# Nanobody design against a Mycobacteriaceae lipocalin-like protein

The target is a lipocalin-like domain-containing protein from Mycobacteriaceae.

Target sequence: MPEAYALVMIHTAVIGVCEYRISTEEDVIEARWITADQVEEGCKICRGRATGDTSNGFPGDYHVKYFGAEDELVGDLDLHIEQLGDACRLTWRNRPDADSAPGEIAFEGIGFQTDGQSMVLTYWMTE

Starting nanobody, numbered sequentially along the chain: EVQLVESGGGLVQPGGSLRLSCTASGMIRGLINMGWYRQAPGNQRELAATIYILGYTEYADSVKGRFTISRDKNTVYLQMNSLKPEDTAVYYCHLLTSRGGGATVDYWGQGTQVTVSS

In silico complex, binder last:
């Protein structure tokens, strides 16, 4: 196995930030997001919606859809959130029925909770 | 500003494969999706395949299962398998960006000919 460790450099076409908030609607997480390349004068924060069991907070598995600035569907993914101490690790996979690369990891991310009902996170497209 | 460099077209027999690539150079802001449209003689230009910024893909029904779109950084690839004479067309790389305020900007490549003929 691995030699003690490897320095990881993340090379990605897509990197961004996102806020998750557990909704008052049962078993829903609302998302607000933007990619680095969308940030310019007049830009809009985009939204998304994850569904899954939120009874124990953020950790769990969700079906998440992300919408662009004109509410067009731009992402449709399986999301896994795990709590690792004070931080969360997030993994997004293509859906099993996706036309391209089904079941493969599309994005990874890290974040932390801000007030028990919200999380801030960064994410990046995997190779 | 943004320039699209396409490659991979050509002549192929039915049942064959081709892989198109398109690299966007220059500064891309507000990417929404990137992909290909195609136009056969006498027809209007139609979407063949596109991939959105967070990975969602769309395909024309006529190519589902045979074509696969993928992205690596600023390059998008279209793997075309099991080609049919009906796939004969000029394939145009297309990139859609947002300018904010609901406005969008399209960028088009010069097109690459794909000919499927025995």
């Amino acid at each position: 196995m691995p030699e003690a460790y490897a320095l990881v450099m993340i090379h990605t076409a897509v990197i961004g930030v996102c806020e998750y908030r557990i909704s008052t609607e049962e078993d829903v997480i609302e998302a607000r997001w933007i990619t680095a390349d969308q940030v310019e004068e007049g830009c809009k924060i985009c939204r998304g919606r994850a569904t899954g069991d939120t009874s124990n907070g953020f950790p769990g598995d969700y079906h998440v859809k992300y919408f662009g600035a004109e509410d067009e569907l731009v992402g449709d993914l399986d999301l896994h959130i795990e709590q690792l101490g004070d931080a969360c690790r997030l993994t997004w996979r293509n859906r099993p029925d996706a036309d391209s690369a089904p079941g493969e990891i599309a994005f990874e991310g890290i974040g932390f909770q801000t007030d028990g009902q919200s999380m801030v996170l960064t994410y990046w497209m995997t190779e | 500003e943004v320039q699209l460099v396409e490659s991979g077209g050509g002549l192929v027999q039915p049942g064959g494969s081709l892989r198109l690539s398109c690299t966007a150079s220059g500064m891309i802001r507000g990417l929404i999706n990137m992909g290909w449209y195609r136009q056969a003689p006498g027809n209007q230009r139609e979407l063949a395949a596109t991939i959105y910024i967070l990975g969602y893909t769309e395909y024309a029904d006529s190519v589902k299962g045979r074509f696969t779109i993928s992205r690596d950084k600023n390059t998008v690839y279209l793997q075309m398998n099991s080609l049919k004479p009906e796939d004969t067309a000029v394939y145009y790389c297309h990139l859609l960006t947002s300018r904010g305020g609901g406005a969008t900007v399209d960028y088009w490549g010069q097109g690459t000919q794909v000919t499927v003929s025995s």

All structures and binding outcomes here are predictions from a modeled interface, and none is a measurement.

1. G30S+Y56I gives much weaker predicted binding than the starting design. Originally, binder G30 in CDR1 makes a backbone hydrogen bond with target D37, while binder Y56 in CDR2 lies against target L73, V74 and D76 and pairs its backbone with that of V74. The mutant cannot be placed reliably on the target. Either replacement could disturb a backbone pairing, and this mutant does not separate their effects.

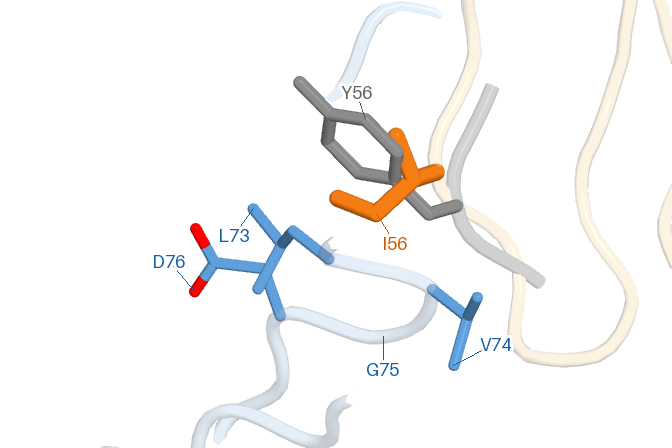
Y56I beside target L73, V74, G75 and D76, with the old side chain in gray, the new one in orange and target residues in blue. Throughout, dashed lines are the polar contacts of just the one model drawn; the text follows the consensus of the predictions, so the two can differ.

2. With Y56A, computed binding goes down. Alanine keeps the backbone hydrogen bond to target V74 and still touches L73 and V74, but it meets G75 in place of D76. Binder Y59 and I69 also lose their contacts with target D99 and S100. The backbone bond alone seems insufficient, and the ring may help seat the neighboring part of the nanobody.

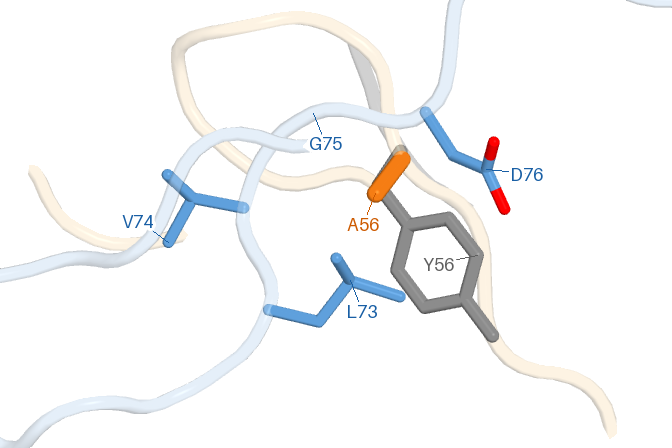
Y56A with target L73, V74, G75 and D76.

3. G101P is predicted to be very damaging. Binder G101 in CDR3 only grazes target G42, yet the proline mutant has no dependable bound arrangement. So faint a contact does not explain the loss. Proline restricts the backbone and removes an amide hydrogen, so it may rule out a loop shape that glycine allows.

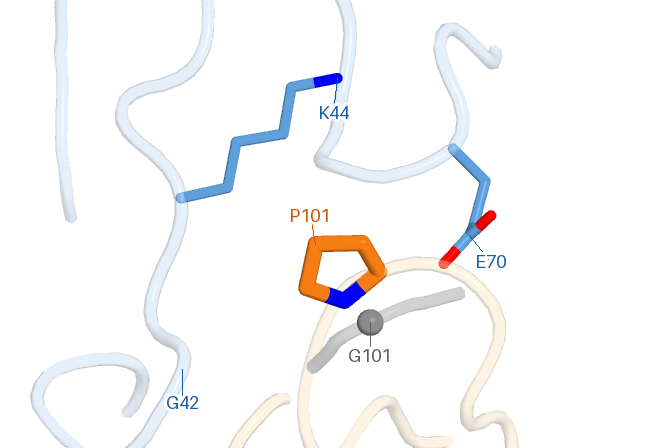
G101P near target G42, K44 and E70.

4. G102Y is predicted to be tolerated, with binding about unchanged. The glycine brushes target E70 and the tyrosine brushes E41 instead, while the backbone of binder G100 gains a hydrogen bond to target E40. There appears to be room for a large ring but little for it to rest on. The starting design remains the current lead.

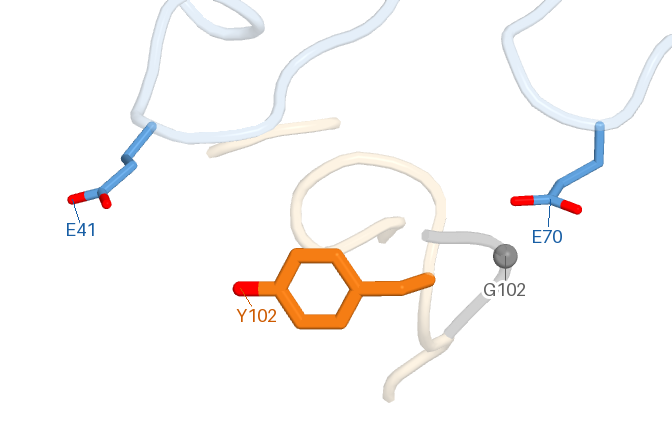
G102Y near target E41 and E70.

5. Y59H makes predicted binding stronger. The tyrosine in CDR2 rests against D99 in a target loop, and histidine keeps that contact while adding a hydrogen bond to the same residue. The smaller ring probably puts a donor at a better distance from the acidic group. This mutant becomes the current lead.

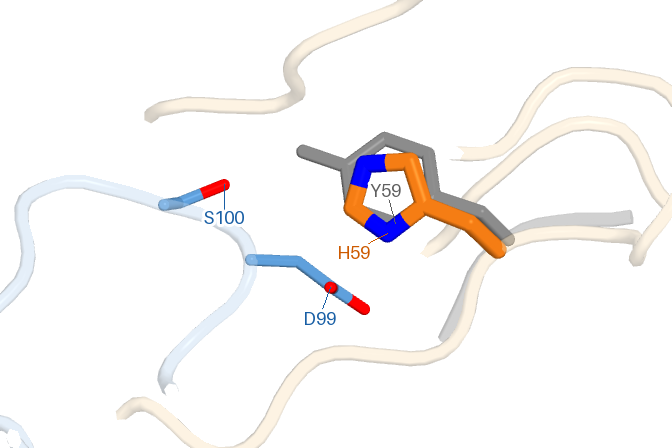
Y59H beside target D99 and S100.

6. L54V brings a large predicted loss. Binder L54 in CDR2 sits among target W33, Y66, V74 and F107, a hydrophobic and largely aromatic cluster on the strands, and its backbone hydrogen-bonds to that of V74. With valine, no convincing complex emerges. Being shorter and branched next to the backbone, valine probably cannot reach as far into this pocket.

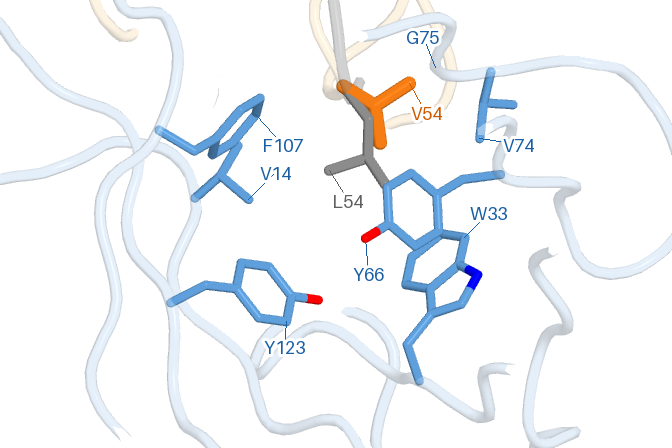
L54V laid onto the earlier design's pose, with target V14, W33, Y66, V74, G75, F107 and Y123.

7. With S98Q+G100P, computed binding goes up. Both original CDR3 residues only skim target E40. Binder Q98 now lightly touches target A69, E70 and E72, binder P100 nestles against target E40, G42 and C43, and binder R99 between them gains a salt bridge with E40. Proline may supply packing surface and steady the loop, although neither replacement is tested alone. Both join Y59H in the current lead.

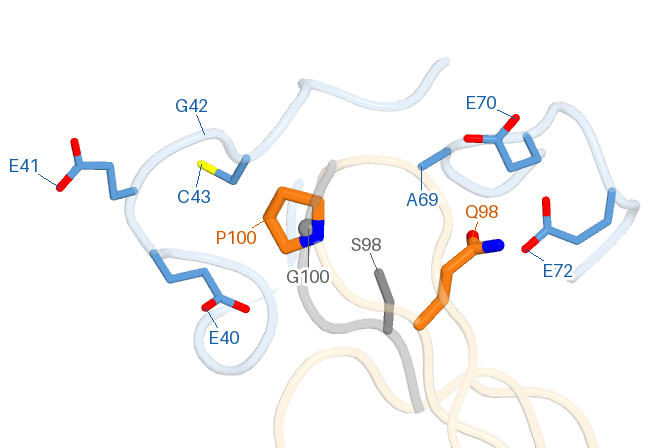
S98Q+G100P with target E40, E41, G42, C43, A69, E70 and E72.

8. Y52T+L54Q is predicted to be very harmful. In the current lead, binder Y52 leans on target V74 and binder L54 occupies the pocket formed by target W33, Y66, V74 and F107. The mutant's position on the target is uncertain. Burying a polar amide among hydrophobic residues is likely costly, as is shrinking the ring beside V74, but the share of each is unknown.

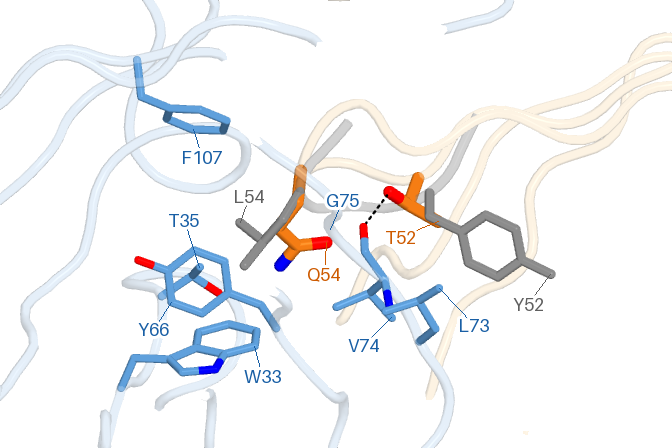
Y52T+L54Q with target W33, T35, Y66, L73, V74, G75 and F107.

9. Predicted binding is much weaker with I32N. Binder I32 in CDR1 makes only a marginal contact with target E72 in the current lead, and the asparagine mutant yields no trustworthy placement. That contact hardly accounts for the result. One possibility is that the hydrophobic side chain supports the nanobody's own binding loops.

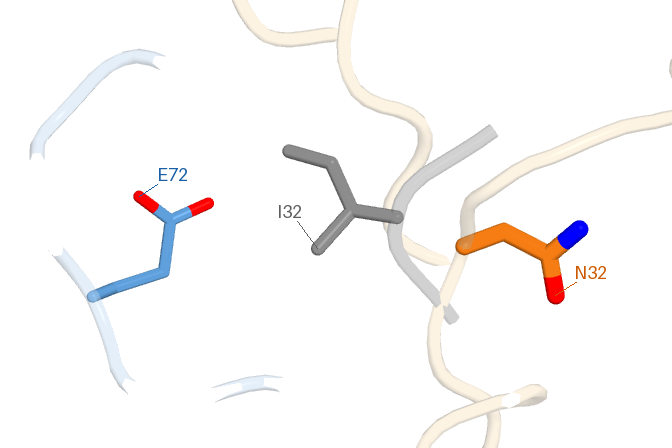
I32N near target E72.

10. Y56I alone sends computed binding sharply down. Binder Y56 stretches along target L73, V74, G75 and D76 and shares a backbone hydrogen bond with V74, whereas the isoleucine mutant does not settle into a clear pose. Alanine is also a predicted loss here, which suggests that the flat ring suits this strand. Y56I could therefore be enough to explain the first mutant, leaving the effect of G30S open.

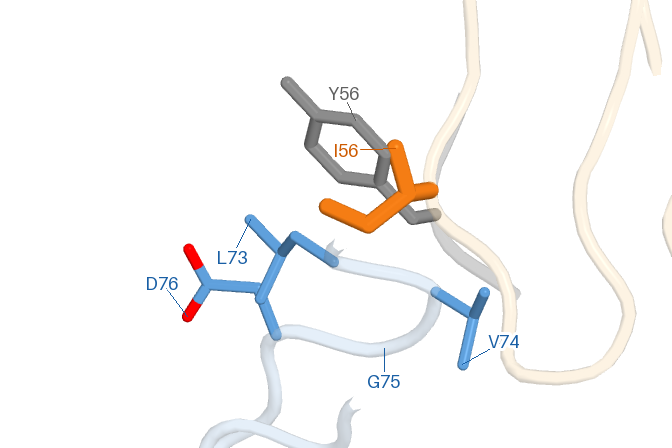
Y56I alongside target L73, V74, G75 and D76.

11. L54F is predicted to be advantageous. Phenylalanine retains leucine's contacts with target W33, Y66, V74 and F107, along with the backbone bond to V74, and also reaches V14, T35 and Y123. Next to it, binder I53 trades target V14 for W33. The larger ring appears to fill the aromatic pocket more completely, consistent with the predicted loss for the smaller valine. L54F is carried into the current lead.

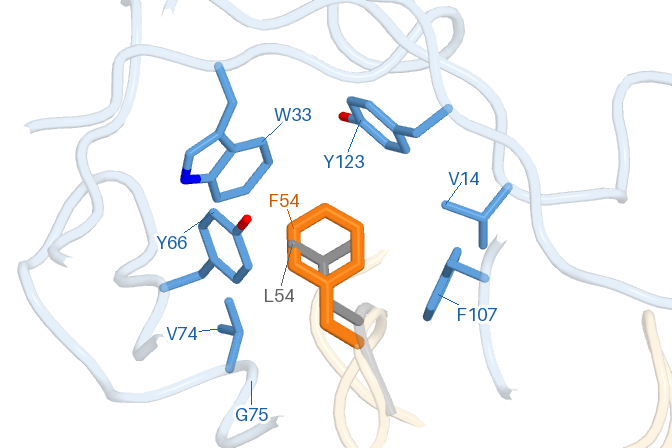
L54F among target V14, W33, Y66, V74, G75, F107 and Y123.

12. R99N results in a predicted loss. Binder R99 forms a salt bridge with target E40, while asparagine makes no lasting contact with the target, and binder P100 also slips away from target C43. The short, neutral amide offers neither the reach nor the charge of arginine, which probably loosens CDR3 on this acidic loop.

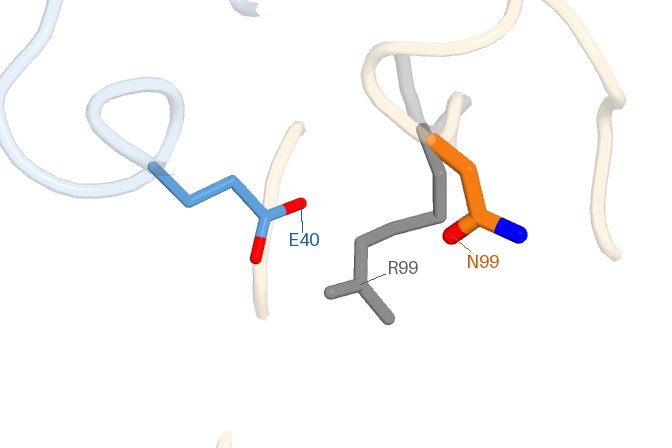
R99N near target E40.

13. For Y52N, predicted binding is far weaker. Binder Y52 lies against target V74, and with asparagine the complex can no longer be modeled with confidence. A small polar side chain probably covers the valine poorly and may give CDR2 less support. This also makes it plausible that Y52T contributes to the earlier result with L54Q.

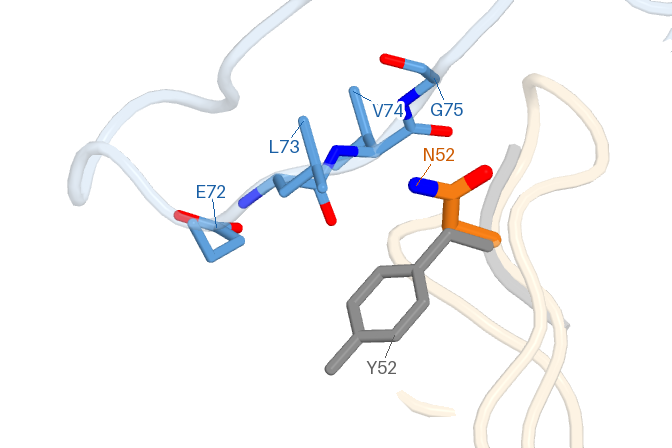
Y52N laid onto the earlier design's pose, with target E72, L73, V74 and G75.

14. I28Y+R99Y is predicted to be harmful. Binder I28 has only glancing contact with target H11 and D37, and binder R99 holds the salt bridge to target E40. Neither tyrosine engages the target consistently, though binder R29 comes to rest against E40. Losing the salt bridge is a likely cause, as with R99N, but an effect of I28Y cannot be excluded.

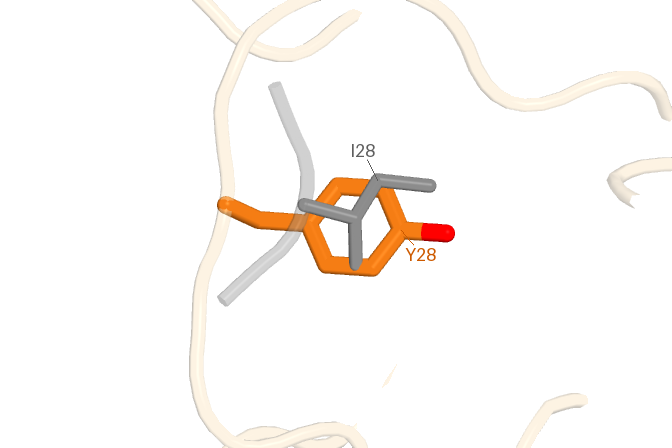
I28Y, with no target residue close enough to be drawn.

15. With G26H, computed binding drops steeply. Neither residue at this CDR1 position keeps a contact with the target, so the effect appears indirect. Binder L31 loses its backbone hydrogen bond to target D37, binder R71 leaves target M125, and binder P100 leaves target C43. Glycine may permit a backbone turn that histidine disfavors, with consequences for how the whole nanobody sits.

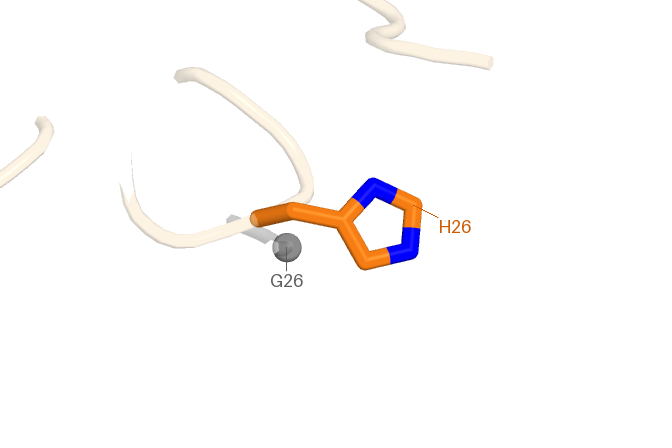
G26H, with no target residue near enough to be shown.

16. I53F is predicted to be highly damaging. Binder I53 touches target W33 and V74, and the phenylalanine mutant has no well-defined position on the target. With binder F54 already in the pocket, a second ring may crowd the rim. Added bulk is evidently not favored at every hydrophobic contact.

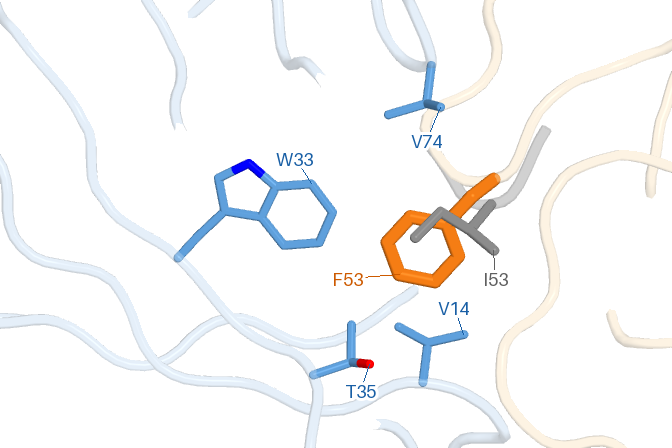
I53F beside target V14, W33, T35 and V74.

The best design overall carries L54F+Y59H+S98Q+G100P. Its predicted binding is much stronger than that of the starting nanobody, and its modeled interface is moderately confident.

Final sequence: EVQLVESGGGLVQPGGSLRLSCTASGMIRGLINMGWYRQAPGNQRELAATIYIFGYTEHADSVKGRFTISRDKNTVYLQMNSLKPEDTAVYYCHLLTQRPGGATVDYWGQGTQVTVSS

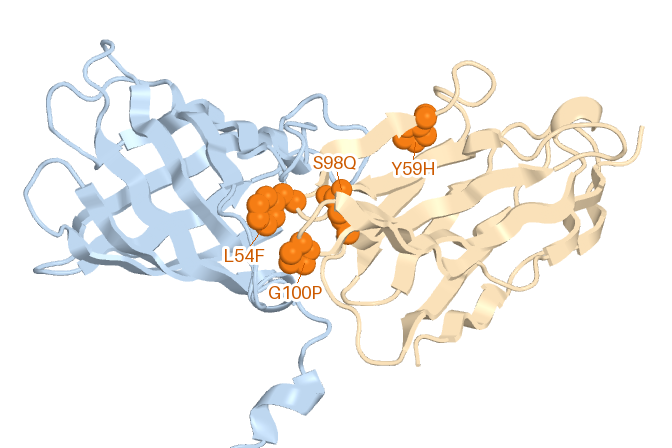
The whole final complex, with the target in pale blue, the binder in pale orange and the side chains that differ from the start as orange spheres.

The predictions favor a binder anchored by CDR2. Binder positions 54 and 56 pair their backbones with target V74, and position 54 does best with a large hydrophobic ring in the pocket lined by target W33, Y66, F107 and Y123. Around it, the preferred binder residues among those tried are tyrosine at 52 and 56 and isoleucine at 53.

Polar contacts with the target's acidic residues surround this core. The models favor histidine at binder 59, hydrogen-bonded to target D99, and a long, positive side chain at binder 99 to reach target E40, flanked by Q98 and P100 as a pair. In CDR1, the backbones of binder G30 and L31 hold target D37.

On the binder, the predictions argue against shorter or polar side chains at 52 and 54, a bulky ring at 53, removing the ring at 56 and removing the charge at 99. They also favor keeping G26, I32 and G101, where the replacements tried bring large predicted losses even though these residues make little or no contact with the target.